Sequence changes in a minibinder against an archaeal ferredoxin:thioredoxin reductase

A loop cysteine, flanked by nonpolar side chains, lay at the heart of the site studied on ferredoxin:thioredoxin reductase from a Euryarchaeota archaeon. The binder was a helical miniprotein of 76 residues. All structures and binding effects below were estimates from computer modelling, not measurements.

Target sequence: MTAAISDEEIEKHTNTLRNFAKSTGYTLNPDDAFLRIIVIGLLENKKRFGYASCPCRIADGQLEKDKDIICPCVYRDPDLVEYGRCLCGLYVNEDYISGKKGREPIPDRRKTHKMSR

Starting binder sequence: QELREDIREFLKNLSEEDRAKLLEAAENEDYDALHTLMLKAHAKNGGGGITNKFAKVLQAVQYPEFLEDFKEFLKQ

Predicted starting complex, target first:
């Protein structure tokens, strides 16, 4: 459908995210191979929807309905505090890195999406 | 039912090595490892991006009843 995302685009966006995280006091996942997968997902959502919705959440594809899950999502901070990582795993904290947190399931905080059943 | 079929579809194309790693993570209830391994396996099998269909599977394994289904399918 769309052209494949180049390594150059991935690297540029990864560096943008690293700089933003550093300047705002956040830490990105140190697993570079994993980080790359998430960055590709963000860039594909940006091309698909016009905004970089969280790739591990179910997007409606409508900006007004997806504002809560545009990265960084409104759930990042509470999930970092409680679980040591955000749902997709892009952002992590010291509890996650030390192995103190992160292995628990992260419940979906969204009220506007549907999970059948 | 639809979600169970999406889980089966994801698992169908995985190597035996990836299935074993996923089963170990699921049996250990290591949701971080499970999430990470699922994304890496998806990417390795030619998944360009993370679709809504796959995101549904990623979220589903966070729930005990679907995690049990996930483990059952891995053992088949």
């Amino acid at each position: 459908m769309t052209a494949a995302i180049s390594d150059e685009e991935i690297e540029k966006h990864t560096n943008t995210l690293r700089n933003f995280a550093k300047s705002t006091g956040y830490t990105l996942n140190p697993d570079d191979a994993f980080l790359r997968i998430i960055v590709i997902g963000l860039l594909e959502n940006k091309k698909r929807f016009g905004y970089a919705s969280c790739p591990c959440r179910i997007a409606d594809g409508q900006l007004e309905k997806d504002k809560d899950i545009i990265c960084p999502c409104v759930y990042r901070d509470p999930d970092l505090v409680e679980y040591g990582r955000c749902l997709c795993g892009l952002y992590v904290n010291e509890d996650y890195i030390s192995g103190k947190k992160g292995r628990e399931p992260i419940p979906d905080r969204r009220k506007t999406h549907k999970m059948s059943r | 039912q639809e979600l169970r079929e999406d889980i089966r579809e994801f698992l169908k194309n995985l190597s035996e090595e990836d299935r074993a790693k996923l089963l170990e993570a699921a049996e250990n209830e290591d949701y971080d490892a499970l999430h990470t391994l699922m994304l890496k396996a998806h990417a390795k099998n030619g998944g360009g991006g993370i679709t809504n269909k796959f995101a549904k599977v990623l979220q589903a394994v966070q729930y005990p009843e679907f995690l049990e289904d996930f483990k059952e399918f891995l053992k088949q």

In the starting model, binder helices 3 and 4 converged on that cysteine, target C56. Helix 3 also lay against target F34 and I37 and reached R85, Y96 and the R103 loop. Helix 4 ran past target I58, L87 and P105. Each candidate was made from the best design so far and compared with it, and every swap was in the binder.

(1) L39V was predicted to be neutral. In helix 3, leucine had rested against target F34, I37 and C56. The shorter valine kept F34 and I37 but no longer reached C56, and binder H35 lost its hydrogen bond to the target L87 backbone. A smaller nonpolar side chain apparently covered enough of this patch. The starting design was retained.

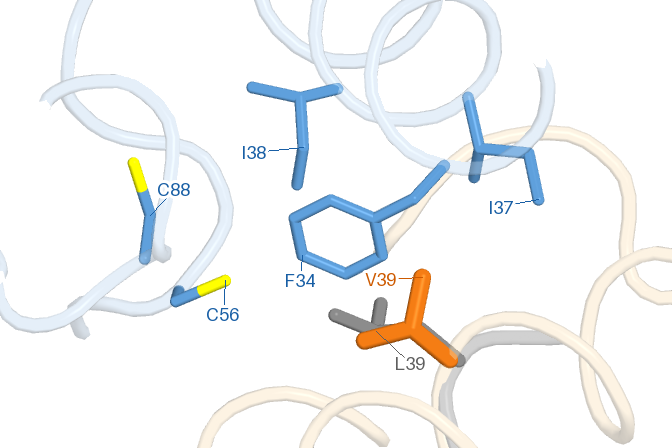
L39V near target F34, I37 and C56, with the old side chain in gray, the new one in orange and target residues in blue. Dashes in these pictures mark polar contacts in a single prediction; the discussion ignores those that don't recur across predictions.

(2) D30N was predicted to be harmless, but offered no gain and was not kept. This loop position lay against target R103 as either aspartate or asparagine, suggesting that the contact did not depend on a negative charge. Binder D32 also gained a backbone-to-backbone hydrogen bond with target G102.

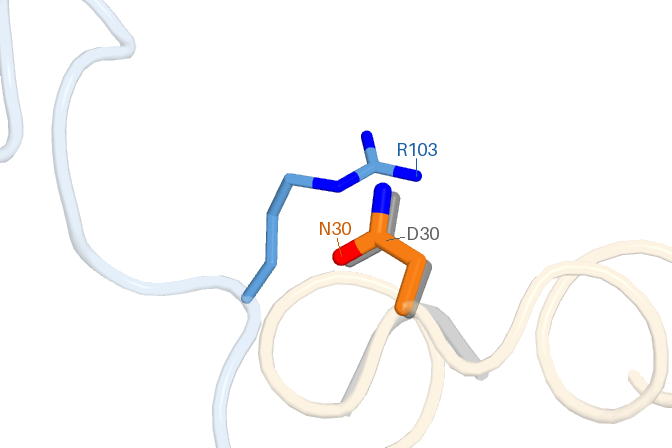
D30N beside target R103.

(3) D32S+L39E underperformed by a wide margin in silico and was discarded. In helix 3, D32 had formed a salt bridge with target R85 and a hydrogen bond with Y96, while L39 had covered the nonpolar patch. The candidate could not be placed reliably on the target, so its contacts were unknown. Serine may have been too short for those polar partners, and glutamate may have been costly to bury, but the two effects could not be separated.

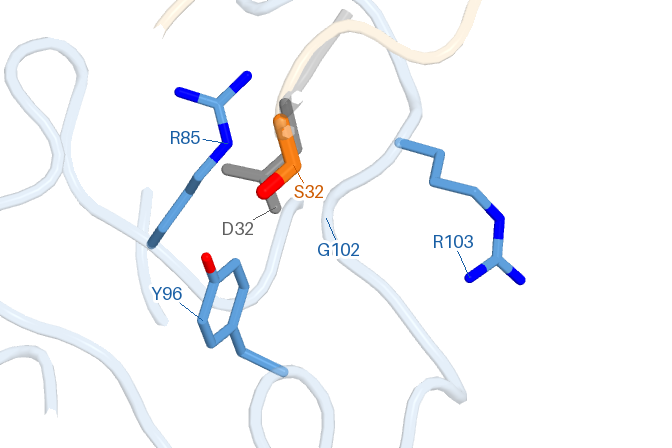
D32S, overlaid on the earlier design's pose, with target R85, Y96 and R103.

(4) G48A+Q62T was predicted to be tolerated, without improving on the starting design. Loop position 48 only grazed the target before and after. In helix 4, threonine preserved the contact of Q62 with target P105 but not its hydrogen bond to the I106 backbone. Binder H35 again lost its bond to target L87. Neither bond appeared essential, and the swaps were not adopted.

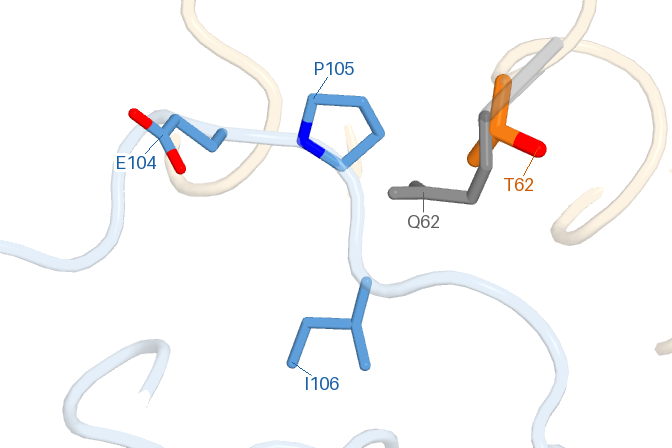
Q62T with target E104, P105 and I106.

(5) Q1Y+D32H was a poorer predicted binder and was dropped. The N-terminal glutamine had only brushed target R117, and tyrosine found no stable partner. Histidine at position 32 still lay against target R85 and Y96 and hydrogen-bonded to Y96, but the salt bridge was gone. Its bulkier ring may have fitted poorly beside the arginine, although a contribution from Q1Y could not be excluded.

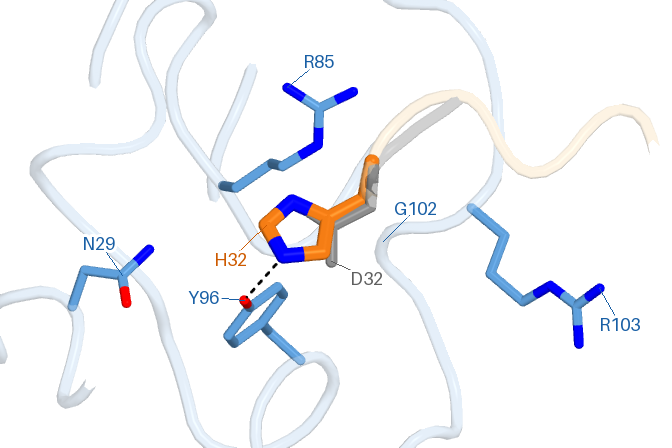
D32H with target R85, Y96 and R103.

(6) L39N+Y63I performed about as well in silico as the starting design, which stayed in place. Asparagine at position 39 touched only target F34, and isoleucine at loop position 63 gave up the tyrosine's contact with target M115. Binder I50 lost its links to target R48 and P55, and binder Q59 its hydrogen bond to the C56 backbone, while binder A55 gained contact with target I58. The contacts did not explain why so much loss cost so little.

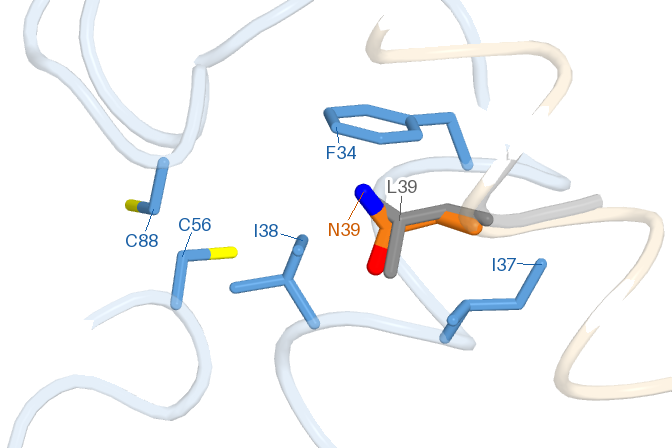
L39N with target F34, I37 and C56.

(7) H35F+L39M was predicted to be deleterious and was rejected. In helix 3, H35 had nestled against target F34, C56 and C88 and hydrogen-bonded to the backbone of L87 and C88. Phenylalanine, whose ring has no polar atoms, touched only L87, and binder D32 stopped packing against target R85. Methionine retained all the contacts of L39. The histidine swap was therefore the likelier cause, though it was not tested alone.

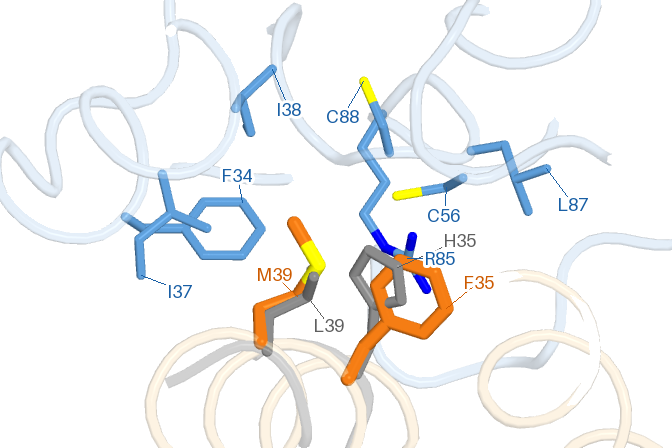
H35F+L39M with target F34, I37, C56, L87 and C88.

(8) Y31L+T36I was predicted to be severely damaging and was not carried forward. In helix 3, Y31 had lain along target R103, E104 and P105, with its backbone hydrogen-bonded to that of R103, and T36 had touched target F34. The candidate had no dependable bound arrangement. Leucine may have been a poor substitute for a flat ring against the loop, or isoleucine may have crowded F34.

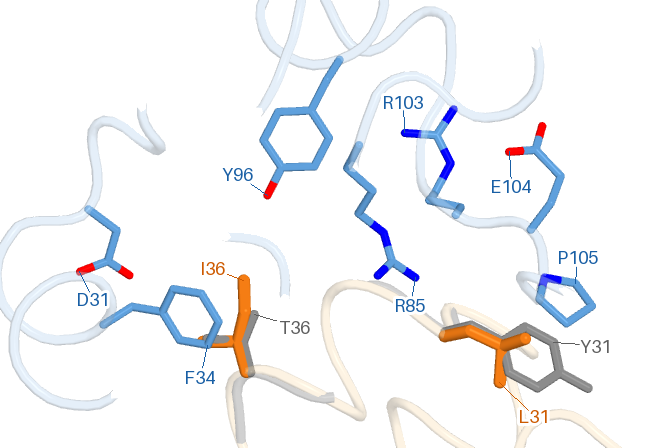
Y31L+T36I, overlaid on the earlier design's pose, with target F34, R103, E104 and P105.

(9) E29F was predicted to be neutral and was left out. Both glutamate and phenylalanine made only glancing contact with target R103. This loop position probably sat too far from the target for either a charge or an aromatic ring to matter.

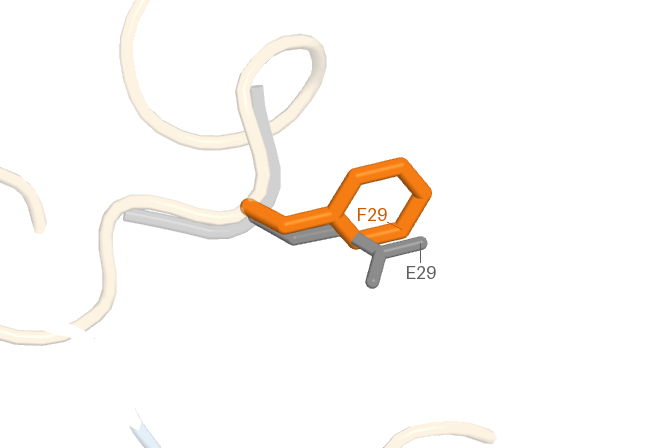
E29F, with no target residue near enough to be drawn.

(10) L3I outperformed the starting design in silico and became the best design so far. In helix 1, leucine had only skimmed target M115, whereas isoleucine packed against it. The two side chains are equal in size and both nonpolar, so the gain plausibly came from shape, with the branch nearer the backbone fitting the methionine more closely.

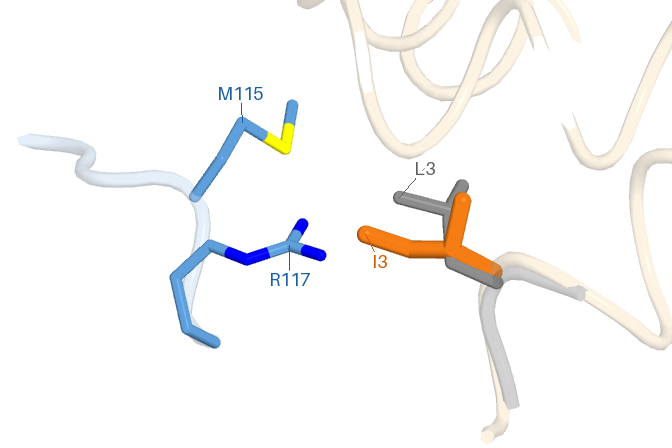
L3I with target M115 and R117.

(11) D32N+T51N was predicted to be harmless but no better, so the L3I design was retained. Loop position 51 stayed at the fringe of target R48. Asparagine at position 32 lost the salt bridge but kept the packing against target R85 and Y96 and the hydrogen bond to Y96. Histidine had done the same in a poorer candidate, which suggested that an aspartate-like size and shape mattered more here than charge.

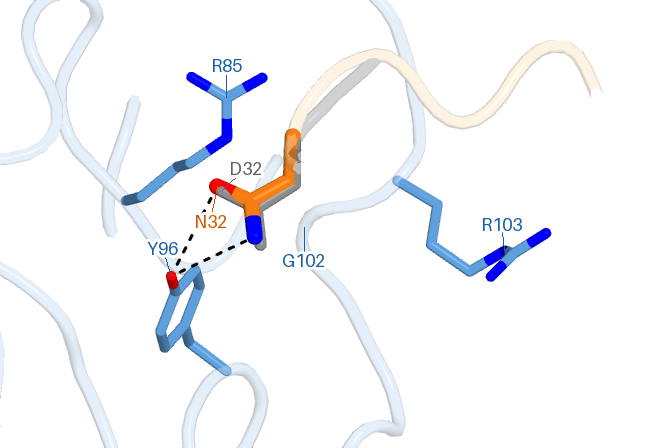
D32N with target R85, Y96 and R103.

(12) E2S+N52Q was predicted to be beneficial and, added to L3I, became the best design so far. In helix 4, the longer glutamine kept the asparagine's hydrogen bond to the target A59 backbone and packed against F49 instead of I58. Serine at position 2 came lightly into range of target R117, where glutamate had no lasting contact. Binder Q59 lost its hydrogen bond to the target C56 backbone. Reaching the F49 ring while holding A59 was a plausible source of the gain, but neither swap was tested alone.

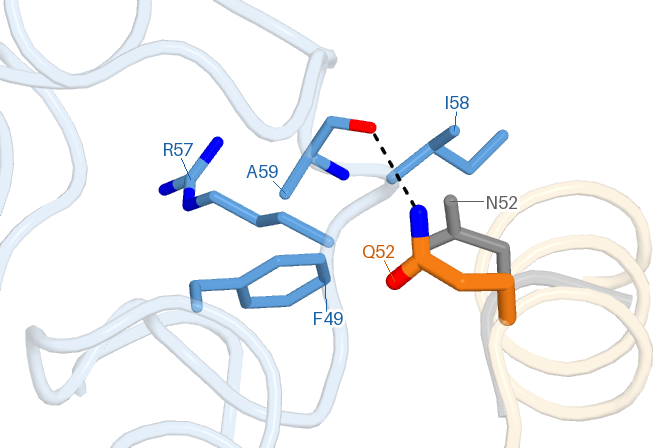
N52Q with target F49, I58 and A59.

(13) Q52F+A60L was a much poorer predicted binder and was discarded. Phenylalanine lay against target I58, giving up both the F49 contact and the hydrogen bond to A59, which its side chain could not form. Leucine, also in helix 4, packed against target M115, which alanine had barely reached. Binder D32 and A55 lost their packing against target R85 and C56, respectively. The missing hydrogen bond, or the bulk of either new residue, may have unsettled the interface.

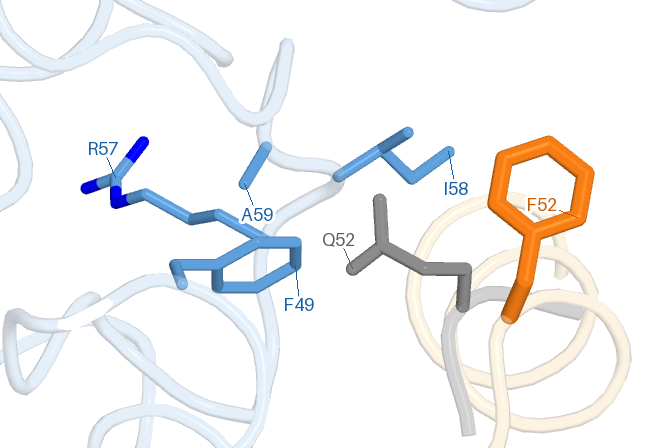
Q52F with target F49, I58 and A59.

(14) Q62N was predicted to be tolerated, with no advantage, and was not kept. Like threonine earlier, the shorter asparagine stayed against target P105 but did not hydrogen-bond to the I106 backbone. Binder D32 also stopped packing against target R85. The I106 bond again seemed dispensable.

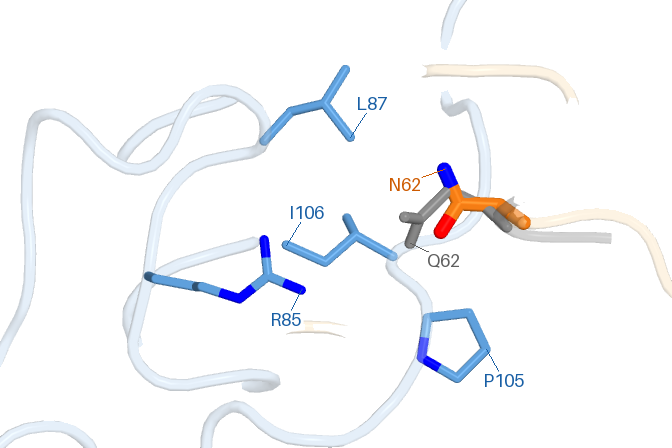
Q62N with target L87, P105 and I106.

(15) Y63A made no appreciable difference in silico, and the best design so far was unchanged. Removing the ring ended this position's contact with target M115, while binder Q59 and Q62 lost their contacts with target L87 and P105. Together with the earlier isoleucine variant, this suggested that Y63 contributed little to predicted binding.

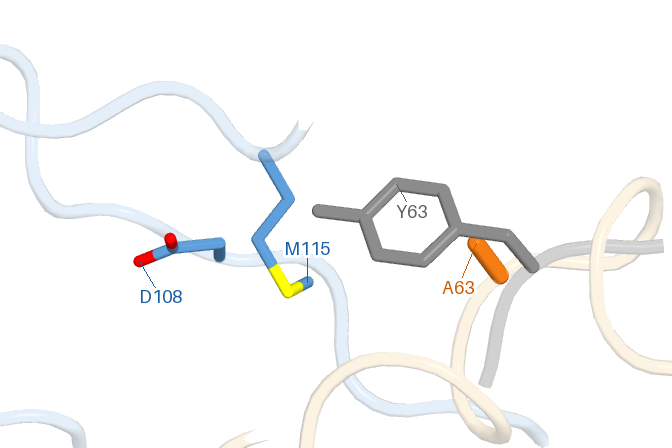
Y63A with target D108 and M115.

(16) L58K was predicted to be harmful and was rejected. In helix 4, leucine had packed against target C56, whereas lysine made no sustained contact with the target. Binder H35 also lost C56, D32 its packing against target R85, and Q59 its contact with target L87, although binder L39 regained C56. A charged, flexible side chain probably suited the nonpolar surroundings of the cysteine poorly.

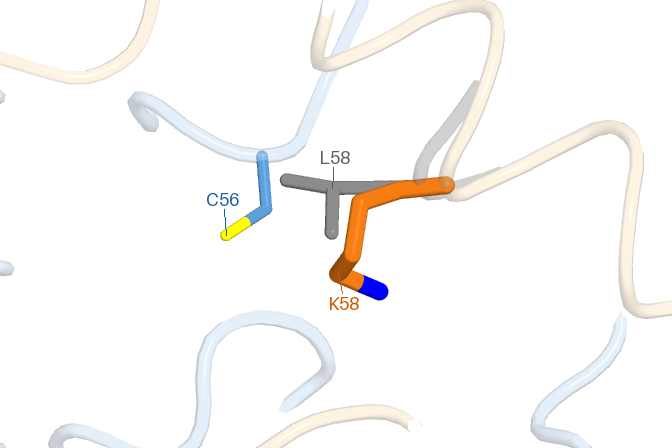
L58K beside target C56.

The best design overall was candidate 12, which carried E2S+L3I+N52Q. It far outperformed the starting design in silico, and its interface was predicted with confidence.

Final binder sequence: QSIREDIREFLKNLSEEDRAKLLEAAENEDYDALHTLMLKAHAKNGGGGITQKFAKVLQAVQYPEFLEDFKEFLKQ

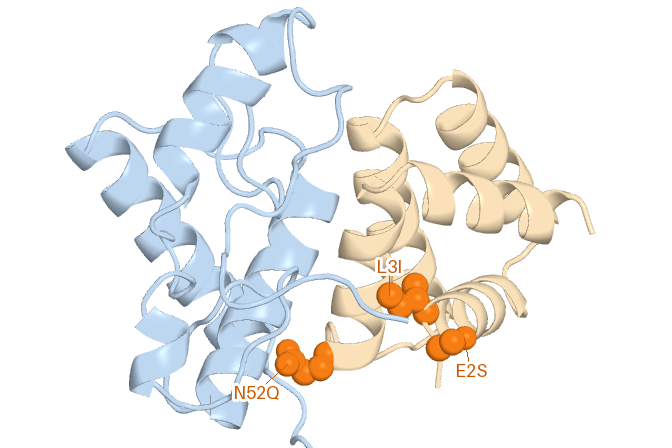
The final complex, with the target in pale blue, the binder in pale orange and the side chains that differ from the start as orange spheres.

The predictions favored a nonpolar side chain, leucine, at binder position 58 against target C56. They also favored a polar ring at position 35, where histidine both packed against the cysteine and hydrogen-bonded to the L87 and C88 backbone. Around this center, the preferred residues were tyrosine at 31 along the target R103 loop, aspartate or asparagine at 32 by target R85 and Y96, and threonine at 36 against target F34. At the edges, the modelled gains came with isoleucine at 3 against target M115 and with glutamine at 52, which spanned target F49 and A59 and arrived together with serine at 2. Apart from positions 3 and 58, these preferences rested on paired swaps and were less certain.

Binder position 39, over target F34 and I37, accepted valine or asparagine as well as leucine, and positions 29, 30, 48, 51, 62 and 63 tolerated the swaps tried. The predictions argued against lysine at 58 and, more tentatively, against glutamate at 39, serine or histidine at 32, Y31L with T36I, leucine at 60, and phenylalanine in place of the hydrogen-bonding side chains at 35 and 52.